Substitutions in an antibody Fv against an IS200-like transposase domain

The binder covers the face of a beta sheet and its neighbouring loops on a transposase IS200-like domain-containing protein. This surface mixes hydrophobic side chains with histidines and glutamates, and the loops add further polar and charged groups.

Target: MKKTKQGYYKNRHASFLLQYHLVLVTKYRKPVLQNKVDEFIKDYTARYLNSNKCNVIEIESNLDHIHILFETPATINLTNLINGLKTVSARMARQRFKNELSQYYLKPYFWSRSYFIVTISERNAQMVKEYIKNQQD

Starting Fv: VH: QVQLVQSGAEVKKPGSSVKVSCKASGYIFVISDMHWVRQAPGQGLEWIGVIWLPFDDTAYNQKFKGRATITADKSTSTAYMELSSLRSEDTAVYYCARESYFRYSGGYRGTVWGQGTLVTVSS VL: QIQLTQSPSSLSASVGDRVTITCSASSSVVYIYWYQQKPGKAPKAWIYKTSNLASGVPSRFSGSGSGTDYTLTISSLQPEDFATYYCQQDTGTTRTFGGGTKVEIK

All structures and effects on binding here are computed predictions, not laboratory measurements. Numbering is sequential along each chain. Binder residues are marked VH or VL, and the parent sequence means the best design so far.

The first variant combines VH F102N and VL G92R. VH F102, in CDR-H3, lies across target H21, E58, I59, E60, H67, I68 and L69, while VL G92 grazes target L63 and D64. This variant is predicted to be a weaker binder than the parent sequence. The asparagine only brushes target E58, and the Fv shifts. The arginine pairs with target D64 but sits near the like-charged R29. Lost packing on the sheet is a likely cause, though the substitutions cannot be separated.

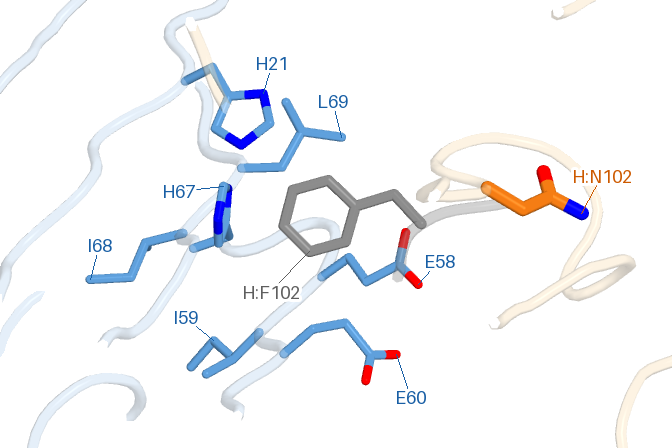
VH F102N, with the old side chain gray, the new one orange, and target H21, E58 to E60 and H67 to L69 blue. Only one of the repeated predictions is pictured each time, with dashes for its possible hydrogen bonds; the text follows the consensus of the predictions, so the two can differ.

VL G92K and T93E alter CDR-L3, where the glycine lightly touches target L63 and D64, and the threonine target R29. The variant is expected to keep its affinity and is not carried forward. The lysine finds no stable partner and the glutamate only skims target Y28 and R29, so neither charge seems to contribute much.

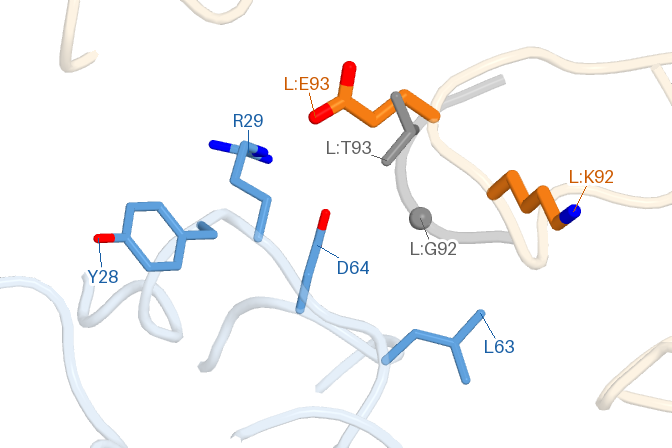
VL T93E and G92K beside target Y28, R29, L63 and D64.

VH R103Q replaces a CDR-H3 arginine that meets target E58 through both a salt bridge and a backbone hydrogen bond. In the model, the binder bearing it performs like the parent sequence, which stays. Glutamine keeps the backbone bond and rests against target E58, suggesting that the charge is dispensable.

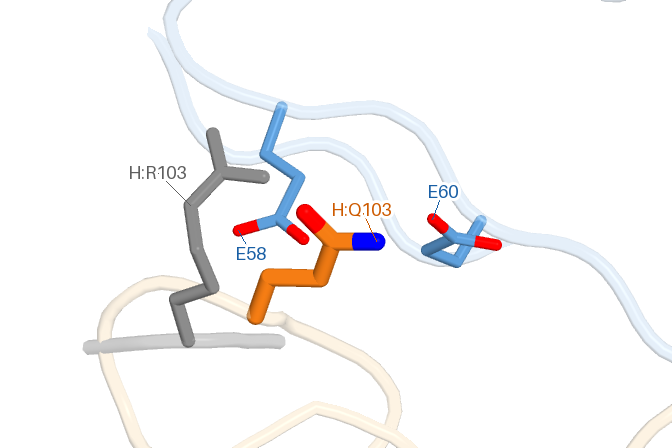
VH R103Q beside target E58 and E60.

VH R103S changes that same partner of target E58, together with VH S105G at a position with no stable contact. The predicted hold on the target is unchanged, and neither is adopted. The new serine hardly reaches target E58 and the glycine stays unengaged, so even the backbone bond appears optional.

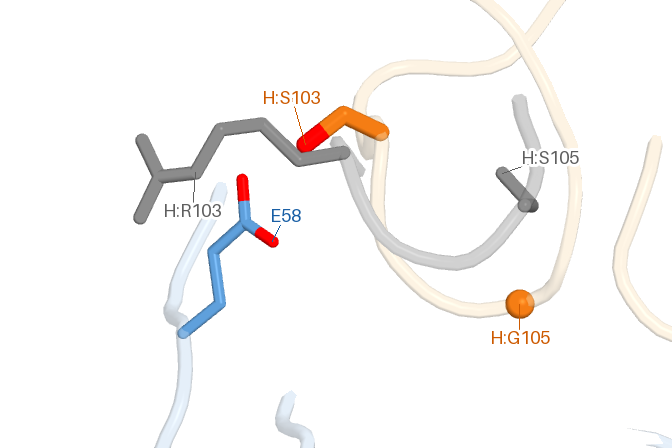
VH R103S and S105G near target E58.

VH F102L swaps the ring lying on target H21, E58 to E60 and H67 to L69 for a branched aliphatic side chain. Per the model, it probably boosts affinity, and the variant becomes the parent sequence. Leucine reaches the same residues except target I68. It may fit this patch more comfortably than a rigid ring, but the contacts alone do not explain the gain.

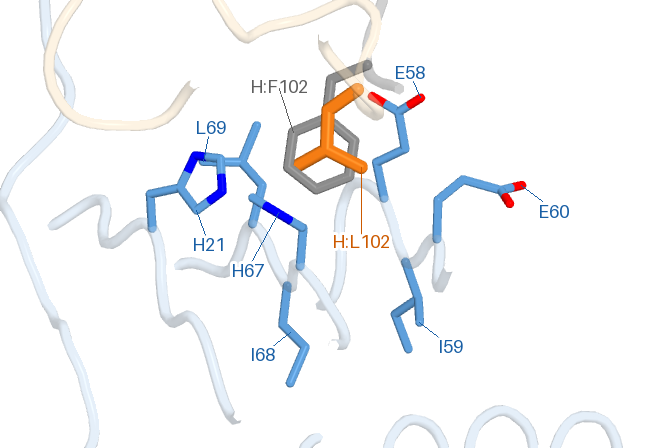
VH F102L against target H21, E58 to E60 and H67 to L69.

VH L102F and R103H replace the leucine on that patch and the arginine paired with target E58. The result is a weaker predicted binder, so the parent sequence stands. Phenylalanine touches target I68 but not L69, and histidine keeps only the backbone bond to target E58. Since other substitutions at VH 103 make little difference, the returning ring is the likelier cause.

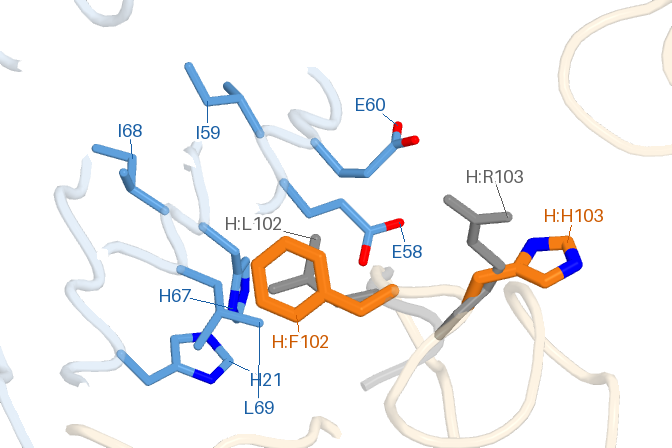
VH L102F and R103H against target H21, E58 to E60 and H67 to L69.

VH W52F shrinks a CDR-H2 aromatic resting against target R29, and VH Y108Q changes a CDR-H3 residue with no stable contact. This variant gains affinity in the prediction and becomes the parent sequence. Phenylalanine still meets target R29, so the smaller ring apparently suffices, while the glutamine has no steady partner. Elsewhere, VH R109 gains a salt bridge to target E58 and VL T93 a hydrogen bond to target D64. The benefit may be indirect and could come from either substitution.

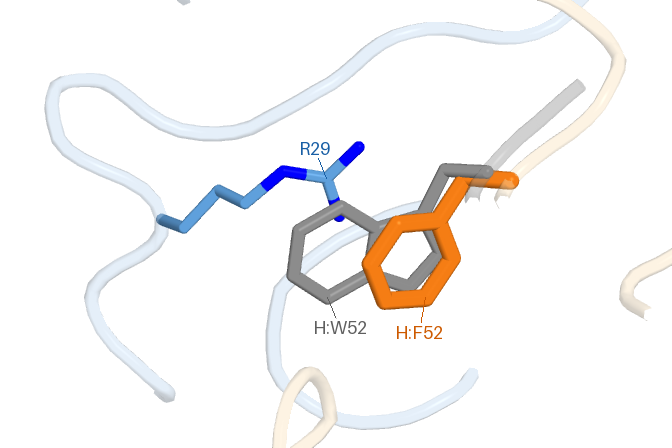
VH W52F beside target R29.

VH R109K exchanges the CDR-H3 arginine now paired with target E58 for another cation. The binder bearing it is modelled to perform like the parent sequence, which is retained. Lysine leans on target E60 without a salt bridge, again suggesting that ion pairs with these glutamates add little.

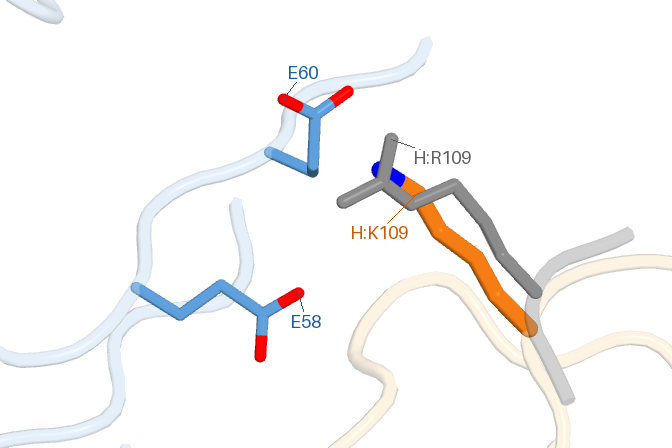
VH R109K beside target E58 and E60.

VH D33E lengthens a CDR-H1 acid that just reaches target H65. The computed hold on the target is unchanged, so the aspartate stays. Glutamate makes the same marginal contact, which probably explains the result, and VH R109 switches its salt bridge from target E58 to E60.

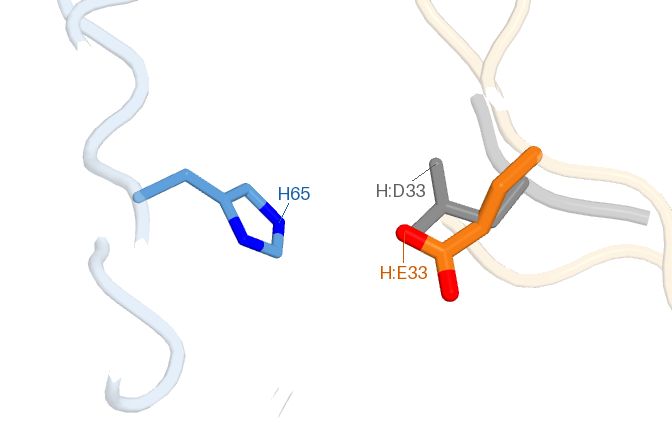
VH D33E near target H65.

The next variant carries VH I28L, I31V and S100T with VL T93S. In CDR-H1, VH I28 contacts target I120 and VH I31 target H21. VH S100 has no stable contact, and VL T93 hydrogen bonds to target D64. Per the model, the set probably raises affinity, and it is carried forward whole. The valine touches target H21 and F116, the leucine only grazes target I120, the threonine stays unengaged, and the serine has a backbone hydrogen bond with target D64. VH Y104 also gains packing and a hydrogen bond with target H21. Better seating around that histidine is a plausible reason, but no single substitution can take the credit.

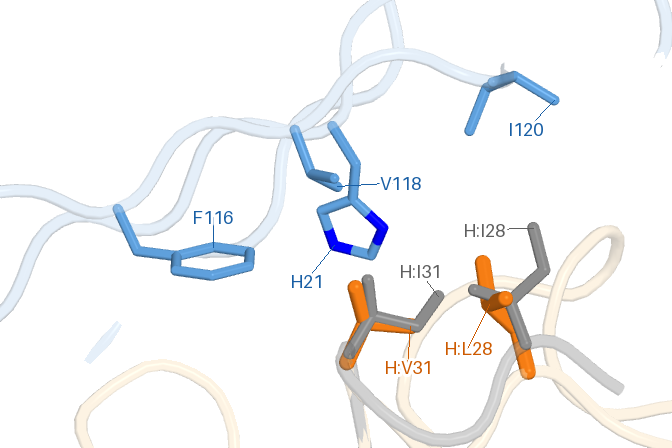
VH I31V and I28L with target H21, F116, V118 and I120.

VH L102F now comes with VL S93G, changing the leucine on the sheet and the serine bonded to target D64. This is predicted to be a weaker binder than the parent sequence and is dropped. The ring misses target I68, the glycine has no stable contact, and the Fv shifts, with VH Y101 leaving target H65 and H67. This fits a preference for leucine, although the glycine may contribute.

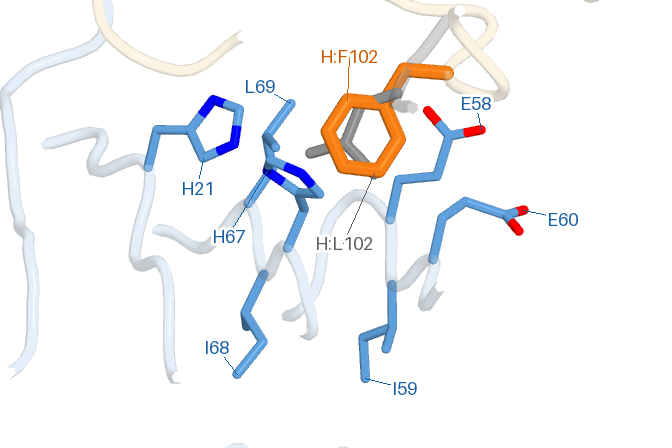
VH L102F against target H21, E58 to E60 and H67 to L69.

Another variant joins VH V31I and P54V with VL D90Y and S93R. VH V31 touches target H21 and F116, and VH P54, in CDR-H2, touches target V23 and F116. In CDR-L3, VL D90 and S93 hydrogen bond to target N62 and D64 respectively. The variant loses a great deal of predicted affinity and is discarded. Isoleucine keeps the old contacts, but the new valine misses target V23. Tyrosine lies against target N62 and L63 without the hydrogen bond, and arginine presses against target R29. Lost polar bonds and charge repulsion could both be responsible, as could removing the proline.

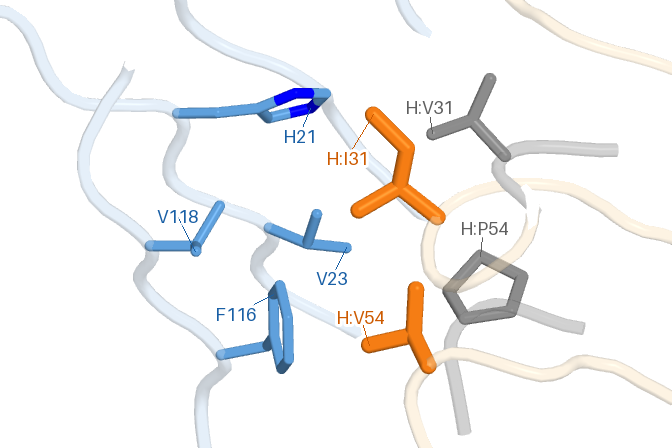
VH V31I and P54V with target H21, V23, F116 and V118.

VL D90Q alone turns the acid bonded to target N62 into a longer amide. The binder bearing it is expected to perform like the parent sequence, which remains. Glutamine keeps that bond and adds contact with target L63, suggesting that this position needs no negative charge.

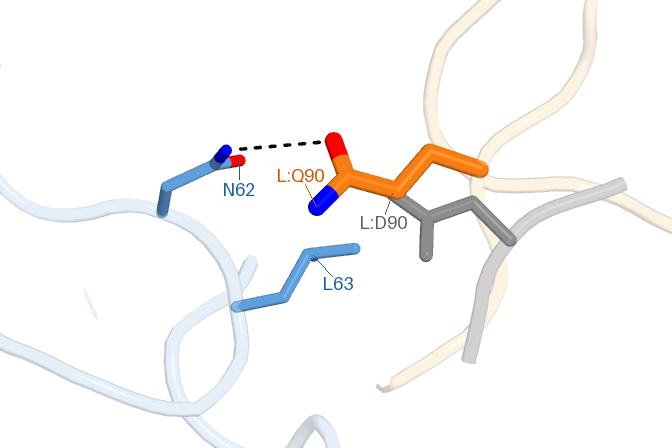
VL D90Q beside target N62 and L63.

VH V31S and Y104L both alter neighbours of target H21. The valine also touches target F116. The tyrosine hydrogen bonds to the histidine, contacts target L69 and I120, and has a backbone bond with target E58. The predicted hold on the target is much weaker, and the parent sequence stands. Serine keeps the valine's contacts and adds a hydrogen bond to target H21, whereas leucine retains only target L69. VH L102 also loses target I59 and I68. Removing the tyrosine looks the likelier cause, though it is not tested alone.

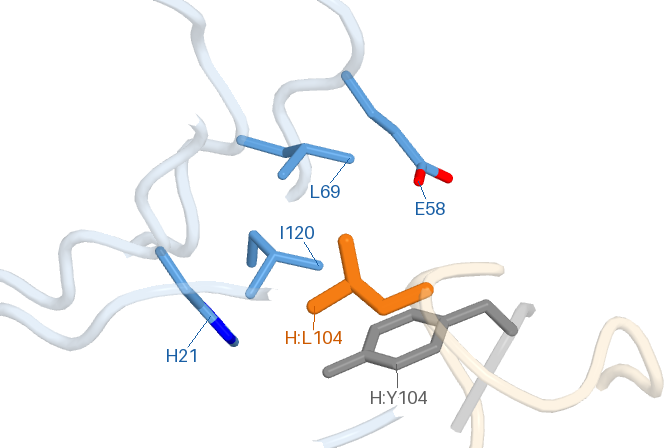
VH Y104L with target H21, E58, L69 and I120.

The best design overall carries VH I28L, I31V, W52F, S100T, F102L and Y108Q with VL T93S. It is predicted to be far better than the start, with a confidently modelled interface.

Final Fv: VH: QVQLVQSGAEVKKPGSSVKVSCKASGYLFVVSDMHWVRQAPGQGLEWIGVIFLPFDDTAYNQKFKGRATITADKSTSTAYMELSSLRSEDTAVYYCARETYLRYSGGQRGTVWGQGTLVTVSS VL: QIQLTQSPSSLSASVGDRVTITCSASSSVVYIYWYQQKPGKAPKAWIYKTSNLASGVPSRFSGSGSGTDYTLTISSLQPEDFATYYCQQDTGSTRTFGGGTKVEIK

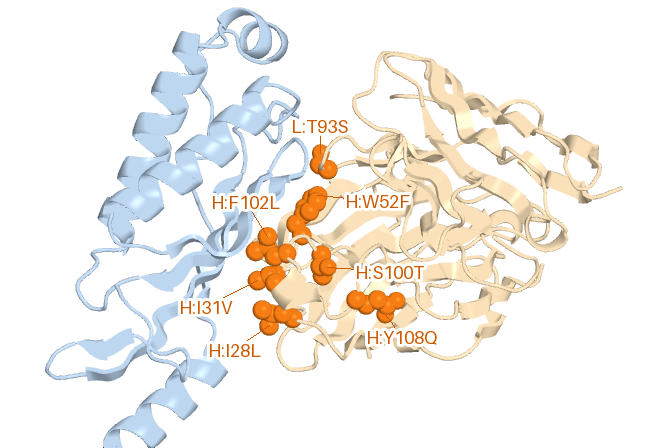
The final complex, with the target pale blue, the binder pale orange, and side chains that differ from the start as orange spheres.

The predictions favor a CDR-H3 seated closely on the sheet, with leucine rather than phenylalanine or asparagine at VH 102, and tyrosine at VH 104 spanning target H21, L69 and I120. Around this core, the favored design puts VH Y101 against target N62, H65 and H67, and the nonpolar VH V31, P54 and F55 around target F116. An aromatic at VH 52 and the acidic VH D57 meet target R29, while VL V30 and Y31 cover target L63. VL 90 appears to want a hydrogen-bonding partner for target N62, either acid or amide.

Salt bridges to target E58 and E60 seem to matter little. The predictions argue against stripping packing from VH 102 or 104, placing arginine in CDR-L3 near target R29, and giving up the bond to target N62, though each of these warnings rests on variants with several substitutions.